The target was a leucine rich repeat (LRR) protein from the FCB group.

Target sequence: MRNKLLILSCFLSISFWAQNTYVPDDNFEQALIDLGYDNVLDDYVLTSNITNVTSLQISNKGIQDLTGIESFTSLQQLFYIIMY

Starting antibody Fv, numbered sequentially along each chain (H: heavy, L: light; target residues have no prefix): VH: DVQLQESGPSLVKPSQTLSLTCSVTGDSVTSGYYSWIRKFPGNRLEYMGYVSNEGGTGYNPSLKSRISITRDTSKNQYYLDLNSVTTEDTATYYCANDDTGYWGQGTLVTVSA VL: DIVLTQSPATLSVTPGNSVSLSCRASQSISSILHWYQQKSHESPRLLIKAASTLESGIPSRFSGSGSGTDFTLSINSVETEDFGMYFCQQLFKMPPTFGGGTKLEIK

The two are predicted to dock like this:
């Protein structure tokens, strides 16, 4: 009985854990905040906010590291330094 | 079609400033990202930096204390200044439009006493 | 800096045969990789952007593939105008870096 309750608590905790994308470049994260995909500068963006983004315009933001872009799995257009 | 042409001295003495001009035709220097890239003897390419469509710049950290990229929109030109050159700065210098992937023909600059 | 390692350094091919050129990144760069061609006495020419997108005006015999660290440029049925140098470039993290190049030459 005690083991079944612990397993249920673990499953519920795992089930409600939000997936976050690491975005270490603060200028990149700020650009995502400005576009409405993130709300706080904490090196993370909620992955579900960005998986359906098809066009991302982040030119002239001083971004030097695109870590996190790999989670934009629907991305078709990226405007950064030289993206076509 | 965008065309780019590099111009400037082919010989520069050590410790001097290397100054190059890129003349852009067929599009505005304000319509995209324009960069400087150099090719060393032995075919190694190095991205030096850019000027953006809005006039902002970004530089390779290895060069940031010595490099300046500027533009003159009335002449439709942009410029490279590289200070305090050494013989290791001997290379073919290219200007390029980063948005279209068009490069100039390149100009060889030799740094020699 | 992100190092791009291209192999082979030289690739000899008879026109009409197909080839593949490799570019390997020292860390994941997602798909943020371009391929350039440079023929003798010419400026570099963009072939493939973002690992797999063919640039306008480039023959369809060129194609690109890969993601993460391993990337390939493929040329089906090499033509005589294809001989020259091929470079990969990453734009994932500043500074953008280039591979050392592959020379494609006639066998």
């Amino acid at each position: 009985m005690r083991n079944k309750l612990l397993i249920l608590s673990c499953f519920l905790s795992i089930s409600f854990w939000a997936q976050n994308t690491y975005v270490p470049d603060d200028n990149f994260e700020q650009a995502l905040i400005d576009l409405g995909y993130d709300n706080v500068l904490d090196d993370y963006v909620l992955t579900s906010n960005i998986t359906n983004v098809t066009s991302l315009q982040i030119s002239n933001k001083g971004i030097q590291d695109l870590t996190g872009i790999e989670s934009f799995t629907s991305l078709q257009q990226l405007f950064y330094i030289i993206m076509y | 079609d965008v065309q780019l042409q590099e111009s400037g001295p082919s010989l520069v003495k050590p410790s001097q400033t290397l100054s190059l001009t890129c003349s852009v035709t067929g599009d505005s220097v304000t319509s995209g990202y324009y960069s400087w890239i150099r090719k060393f003897p032995g075919n190694r390419l190095e991205y030096m930096g850019y000027v953006s469509n809005e006039g902002g710049t970004g530089y390779n950290p290895s060069l940031k204390s010595r490099i300046s990229i500027t533009r003159d929109t009335s002449k439709n030109q942009y410029y490279l200044d590289l200070n305090s050159v050494t013989t290791e700065d001997t290379a073919t210098y290219y200007c390029a439009n980063d948005d279209t992937g068009y490069w100039g023909q390149g100009t060889l600059v030799t740094v020699s006493a | 800096d992100i190092v791009l390692t291209q192999s082979p350094a030289t690739l000899s091919v008879t026109p009409g045969n197909s080839v593949s050129l490799s570019c390997r990144a020292s860390q994941s760069i997602s798909s943020i990789l371009h391929w350039y061609q440079q023929k003798s006495h010419e400026s570099p020419r963009l072939l493939i952007k973002a690992a797999s997108t063919l640039e306008s005006g480039i023959p369809s015999r060129f194609s690109g593939s890969g993601s993460g660290t391993d990337f390939t440029l493929s040329i089906n049925s090499v033509e005589t105008e294809d001989f020259g140098m091929y470079f990969c470039q990453q734009l994932f993290k500043m500074p953008p870096t280039f591979g050392g190049g592959t020379k494609l030459e006639i066998k």

All structures and binding outcomes here are computer predictions, not measurements.

## Trial 1: L:F92

The edit was F to W at position L:92, in CDR-L3, and the variant was far less likely to bind, by the model. In the starting design, L:F92 made a backbone-to-backbone hydrogen bond with L66 and rested against L66, T67 and I69. With tryptophan, the model could not place the antibody reliably, so there were no new contacts to compare. The larger indole may not have fitted a surface that suited a phenyl ring. The edit was dropped.

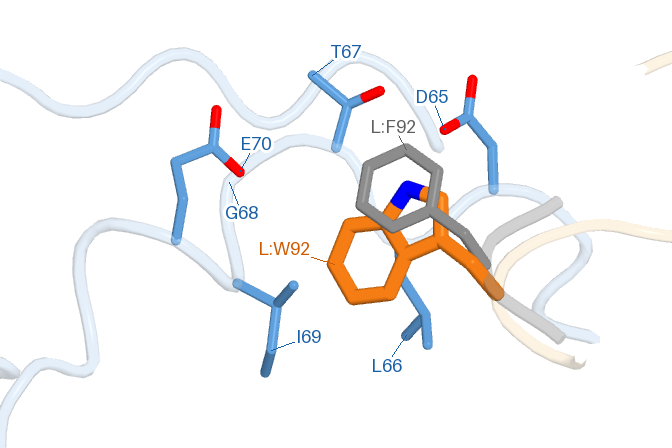
F to W at position L:92, with the variant laid onto the earlier pose beside target residues D65 to E70; close-ups show the old side chain in gray, the new one in orange and the target in blue. The close-ups each come from a single predicted structure, whose polar contacts are dashed; the discussion ignores those that don't recur across predictions.

## Trial 2: L:Q89

Changing Q to V at position L:89, at the base of CDR-L3, left predicted affinity about where it had been. Neither the polar glutamine nor the smaller, nonpolar valine touched the target consistently. The pose moved and H:Y33 came to lie against N60, but this brought no clear benefit. The starting sequence remained the best design so far.

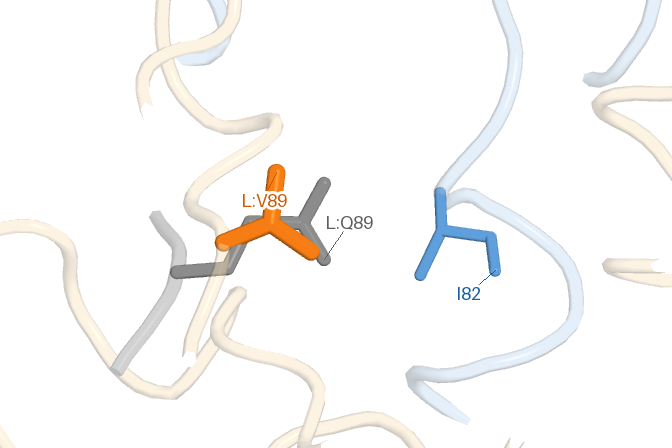
Q to V at position L:89, shown with target residue I82.

## Trial 3: H:G101

With G to F at position H:101, in CDR-H3, the design was about as likely to bind as before, by the model. Glycine had made no lasting contact with the target, and the added ring found none either. The antibody settled somewhat differently, and L:H34 lost its contact with I82. Extra hydrophobic bulk seemed of little use where it did not reach the target, and glycine was kept.

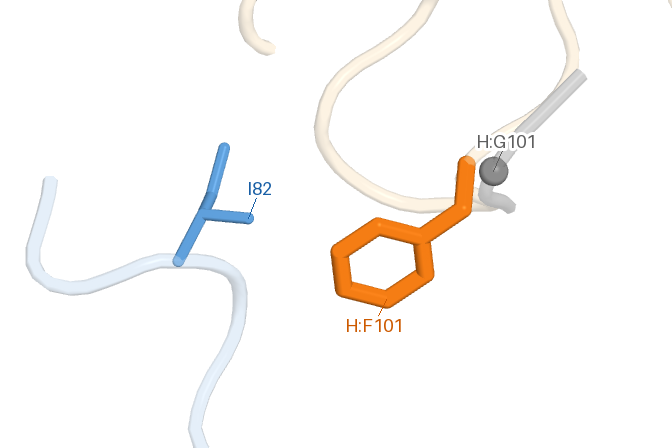
G to F at position H:101, with the old binder laid onto the new pose near target residue I82.

## Trial 4: H:G58

The edit was G to Y at position H:58, in CDR-H2, and predicted affinity rose sharply. Glycine had offered the target no steady contact, whereas tyrosine lay against Q64, a loop residue already held by L:M94. Elsewhere, H:Y33 gained a contact with N60 and L:K49 with I82.

An aromatic ring gives a glutamine side chain a broad face to rest on, and here it let both antibody chains engage Q64. That added surface probably explained much of the gain, although replacing a flexible glycine may also have steadied the heavy chain. This variant became the best design so far, and H:Y58 was carried forward.

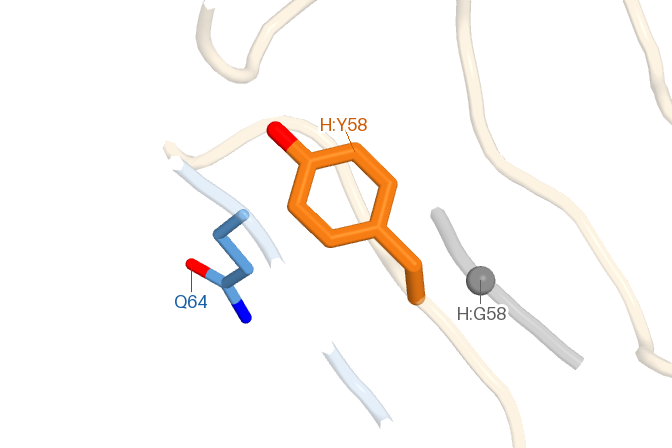
G to Y at position H:58, shown with target residue Q64.

## Trial 5: H:N53

Replacing N with T at position H:53, in CDR-H2, made no appreciable difference to predicted affinity. In the best design so far, H:N53 formed a hydrogen bond with the target's N60, and threonine formed one too. Like an amide, a hydroxyl can either donate or accept such a bond, so the exchange appeared to preserve the interaction without adding to it. Asparagine stayed.

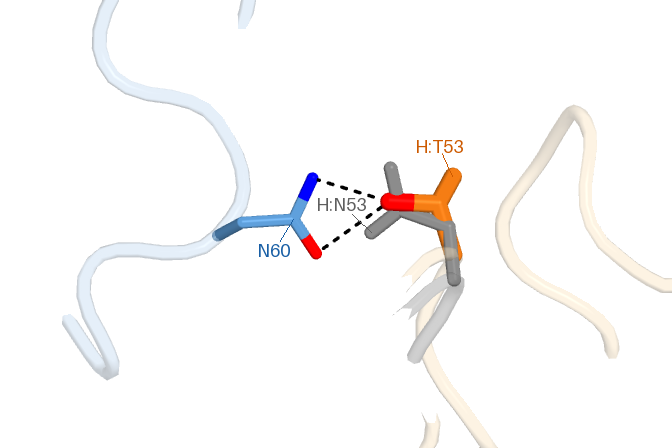
N to T at position H:53, shown with target residue N60.

## Trial 6: L:K93

After the edit K to S at position L:93, in CDR-L3, predicted affinity fell steeply. The lysine had run alongside D65 and formed a salt bridge with it. The serine variant yielded no dependable pose.

Serine is short and uncharged, so it could replace neither the reach of lysine nor its attraction to the aspartate. The salt bridge was plausibly an anchor for this loop, though one substitution could not separate the value of charge from that of length. The edit was discarded.

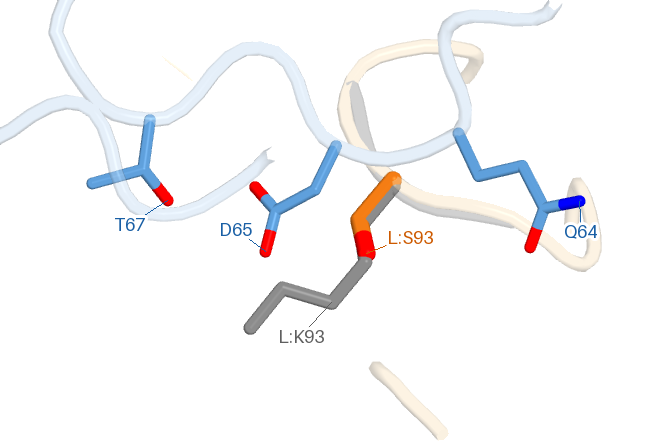
K to S at position L:93, shown with target residues Q64, D65 and T67.

## Trial 7: H:N53

The edit N to L at position H:53 left the design no more or less likely to bind, by the model. Leucine gave up the hydrogen bond to N60 and simply leaned against that residue. Since asparagine, threonine and leucine all performed similarly, a hydrogen bond from this position seemed dispensable, perhaps because H:Y33 and H:S52 also engaged N60. The edit was not retained.

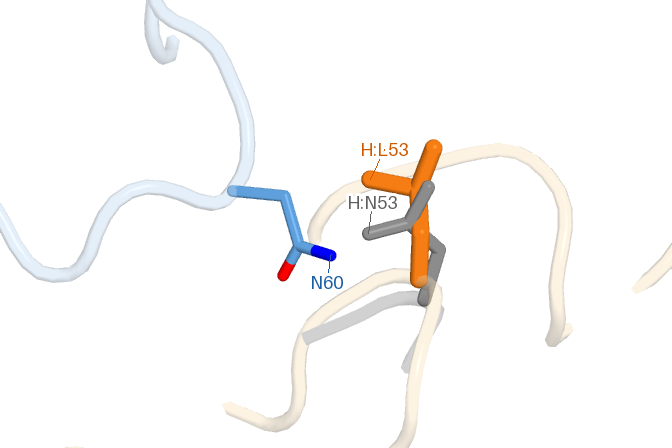
N to L at position H:53, shown with target residue N60.

## Trial 8: H:Y50

Exchanging Y for M at position H:50, in CDR-H2, lowered predicted affinity. The tyrosine had only grazed I81. Methionine instead met Y84 in an altered pose, and both H:Y33 and H:D98 lost contact with I81. H:Y33 also traded its hydrogen bond to the backbone of N60 for a different one to the same residue.

The ring may have mattered more for shaping the surrounding binding surface than for its own light contact, a role that a flexible methionine would fill poorly. Tyrosine was kept.

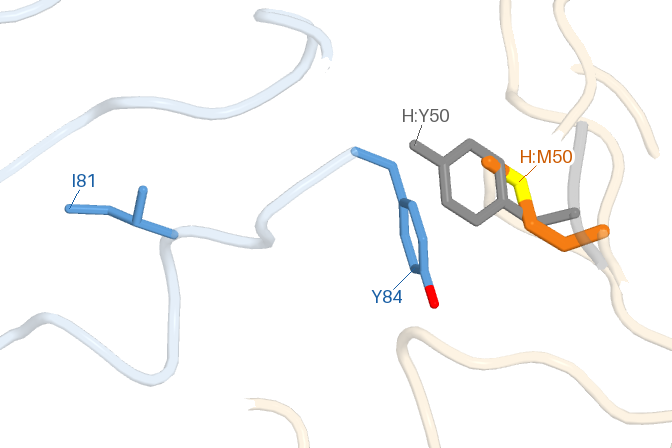
Y to M at position H:50, shown with target residues I81 and Y84.

## Trial 9: L:L91

Predicted affinity was essentially unchanged by L to F at position L:91, in CDR-L3. Leucine had touched I81 and I82, and phenylalanine did the same. A backbone-to-backbone hydrogen bond appeared between H:D98 and I82, without a clear overall gain. Either nonpolar side chain seemed adequate beside these isoleucines, and the best design so far kept leucine.

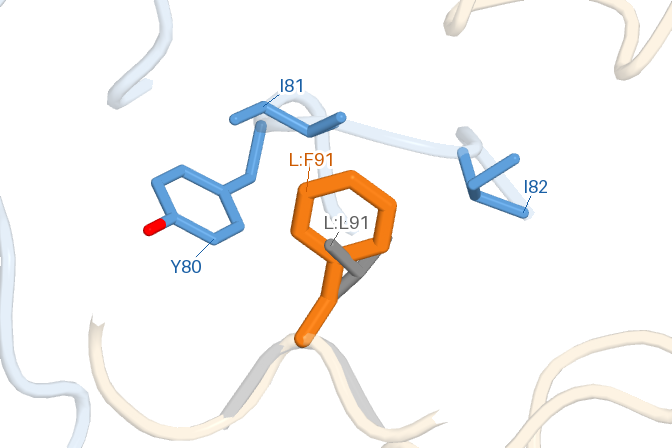
L to F at position L:91, shown with target residues Y80, I81 and I82.

## Trial 10: H:D98

The edit was D to Y at position H:98, in CDR-H3, and the result was less likely to bind, by the model. Aspartate had contacted I81, while tyrosine reached both I81 and I82. However, the pose changed: H:Y33 lost its hydrogen bond to the N60 backbone, H:N53 lost its bond to N60, and L:H34 parted from I82.

A ring beside two isoleucines was a reasonable chemical match, but making room for it apparently cost more elsewhere than it earned locally. The edit was set aside.

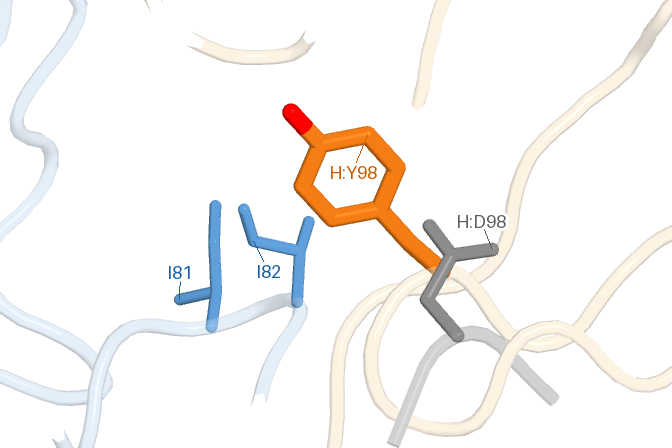
D to Y at position H:98, shown with target residues I81 and I82.

## Trial 11: H:Y50

With Y to F at position H:50, predicted affinity held roughly level. Phenylalanine sat against I81, which tyrosine had only brushed, while H:Y33 lost some contact with N60. Taken with the methionine result in trial 8, this suggested that the aromatic ring was the useful feature and the hydroxyl was optional. With no clear gain, tyrosine remained.

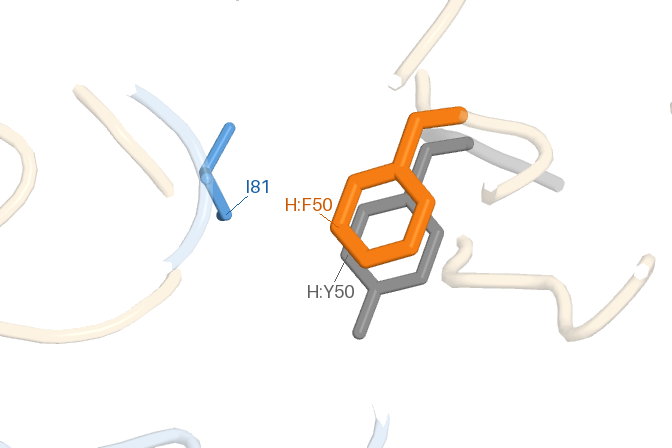
Y to F at position H:50, shown with target residue I81.

## Trial 12: L:H34

Changing H to M at position L:34, in CDR-L1, made the design much more likely to bind, by the model. Both side chains contacted I82, so the partner stayed the same while the chemistry changed. Histidine is a polar, rigid ring, whereas methionine is nonpolar and can bend around a branched isoleucine. A better hydrophobic fit was a likely reason for the gain.

Other contacts were redistributed. H:Y50 settled against I81, H:D99 reached I82, and the backbone of H:E54 formed a hydrogen bond with N60. Meanwhile, L:K49 left I82, L:L91 left I81, and H:Y33 lost some contact with N60 while keeping its bond to the backbone. The variant, now carrying L:M34 and H:Y58, became the best design so far.

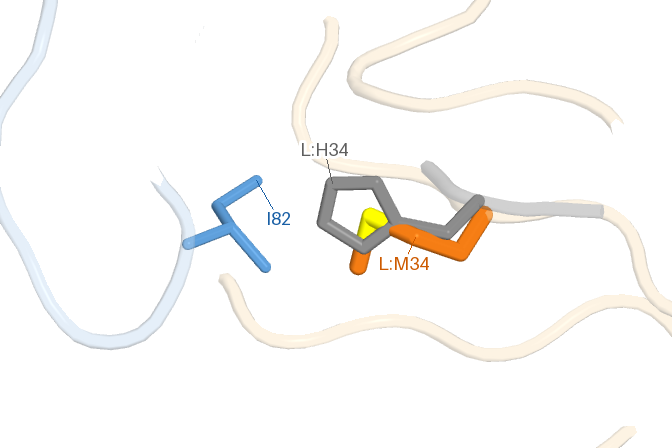
H to M at position L:34, shown with target residue I82.

## Trial 13: L:A50

The edit A to P at position L:50, in CDR-L2, brought a large fall in predicted affinity. Alanine had touched Y84, and proline touched both Y84 and I82. L:I32 also gained Y84, and L:L91 gained I81 and I82. Against this, H:D99 lost its contacts with I82 and M83, including its hydrogen bond to the M83 backbone.

Proline adds bulk and constrains the backbone, and it may have nudged this end of the target away from CDR-H3. The new nonpolar contacts evidently did not compensate, and alanine was kept.

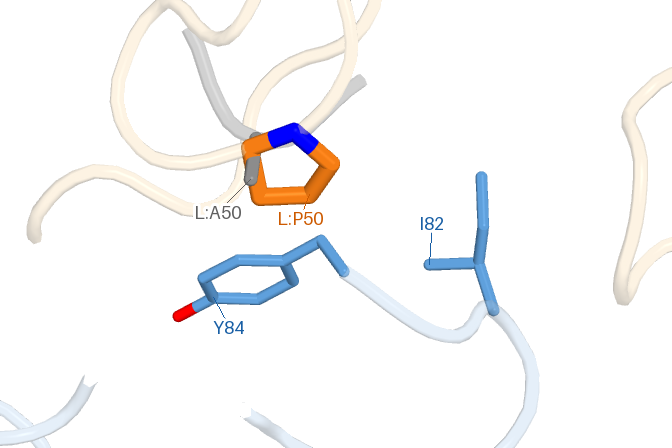
A to P at position L:50, shown with target residues I82 and Y84.

## Trial 14: L:F92

With F to N at position L:92, the design was far less likely to bind, by the model. Phenylalanine had covered L66, T67 and I69, while the asparagine variant, like the tryptophan one in trial 1, could not be positioned with confidence.

Both replacements still had the backbone atoms needed to bond with L66, which pointed to the side chain as the deciding feature. Asparagine was probably too small and polar for this patch, and tryptophan too bulky. Phenylalanine stayed.

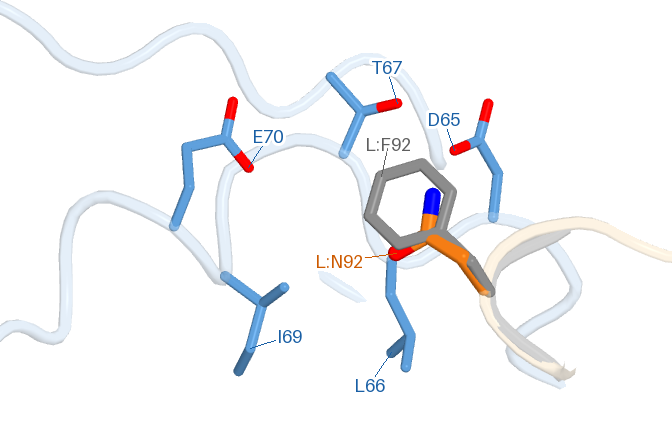
F to N at position L:92, with the variant laid onto the earlier pose beside target residues D65, L66, T67, I69 and E70.

## Trial 15: L:K49

Predicted affinity dropped markedly with K to T at position L:49, a framework site just before CDR-L2. Lysine had formed a hydrogen bond with the backbone of M83, but threonine made no stable contact. The pose shifted, and although H:D98 gained I82, the hydrogen bonds from H:Y33, H:S52 and H:N53 to N60 were all lost.

Threonine was probably too short to reach the M83 backbone. The losses on the other chain suggested that this framework lysine helped orient the whole complex. The edit was rejected.

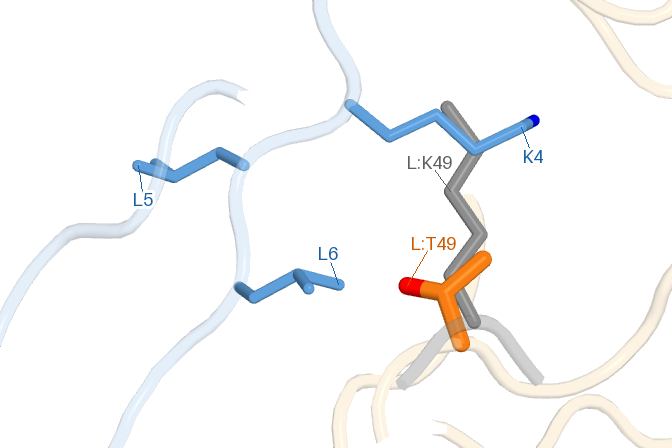
K to T at position L:49, with the old binder laid onto the new pose and target residues K4, L5 and L6 drawn.

## Trial 16: H:D99

The edit was D to F at position H:99, in CDR-H3, and predicted affinity fell a long way. Aspartate had lain against I82 and M83 and formed a hydrogen bond with the M83 backbone. Phenylalanine kept no consistent contact with the target. In the rearranged pose, H:Y33, H:Y50 and H:D98 met Y84, while H:Y33 and H:Y50 lost I81 and H:Y33 lost its bond to the N60 backbone.

Although the nearby target side chains were hydrophobic, their backbone still offered polar groups. A small hydrogen-bond acceptor seemed to suit this site better than a large nonpolar ring, and aspartate was kept.

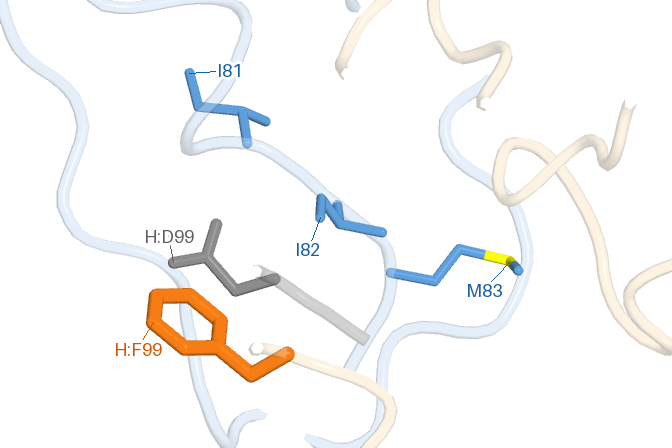
D to F at position H:99, shown with target residues I81, I82 and M83.

## The final design

The best design overall came from trial 12 and combined G to Y at position H:58 with H to M at position L:34. Its predicted affinity was far above that of the starting design, and its interface was modelled with confidence.

Final sequence: VH: DVQLQESGPSLVKPSQTLSLTCSVTGDSVTSGYYSWIRKFPGNRLEYMGYVSNEGGTYYNPSLKSRISITRDTSKNQYYLDLNSVTTEDTATYYCANDDTGYWGQGTLVTVSA VL: DIVLTQSPATLSVTPGNSVSLSCRASQSISSILMWYQQKSHESPRLLIKAASTLESGIPSRFSGSGSGTDFTLSINSVETEDFGMYFCQQLFKMPPTFGGGTKLEIK

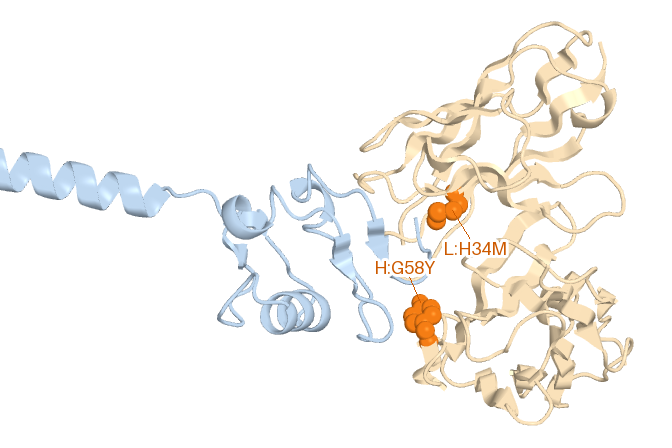
The whole final complex, with the target in pale blue, the binder in pale orange and the side chains that differ from the start as orange spheres.

## What the target wanted from a binder

The predictions favored a close fit to the target stretch from Q64 to I69. This meant phenylalanine at L:92 against L66, T67 and I69, a long, positively charged lysine at L:93 for D65, and tyrosine at H:58 joining L:M94 around Q64.

From I81 to Y84, the predictions favored nonpolar contact with the side chains and polar contact with the backbone. Methionine at L:34 suited I82, an aromatic ring at H:50 suited I81, and alanine at L:50 sat beside Y84, while L:K49 and H:D99 bonded to the M83 backbone. At N60, hydrogen bonding by H:Y33, H:S52, H:N53 and H:E54 completed the interface, though H:53 also tolerated threonine or leucine. L:91 accepted leucine or phenylalanine, and the edits at L:89 and H:101 made little difference.

The predictions disfavored tryptophan or asparagine at L:92, short replacements for either lysine, methionine at H:50, proline at L:50 and aromatic rings at H:98 or H:99. Added bulk was favored where it reached new target surface within the existing pose, and disfavored where it displaced the contacts with N60 or the M83 backbone.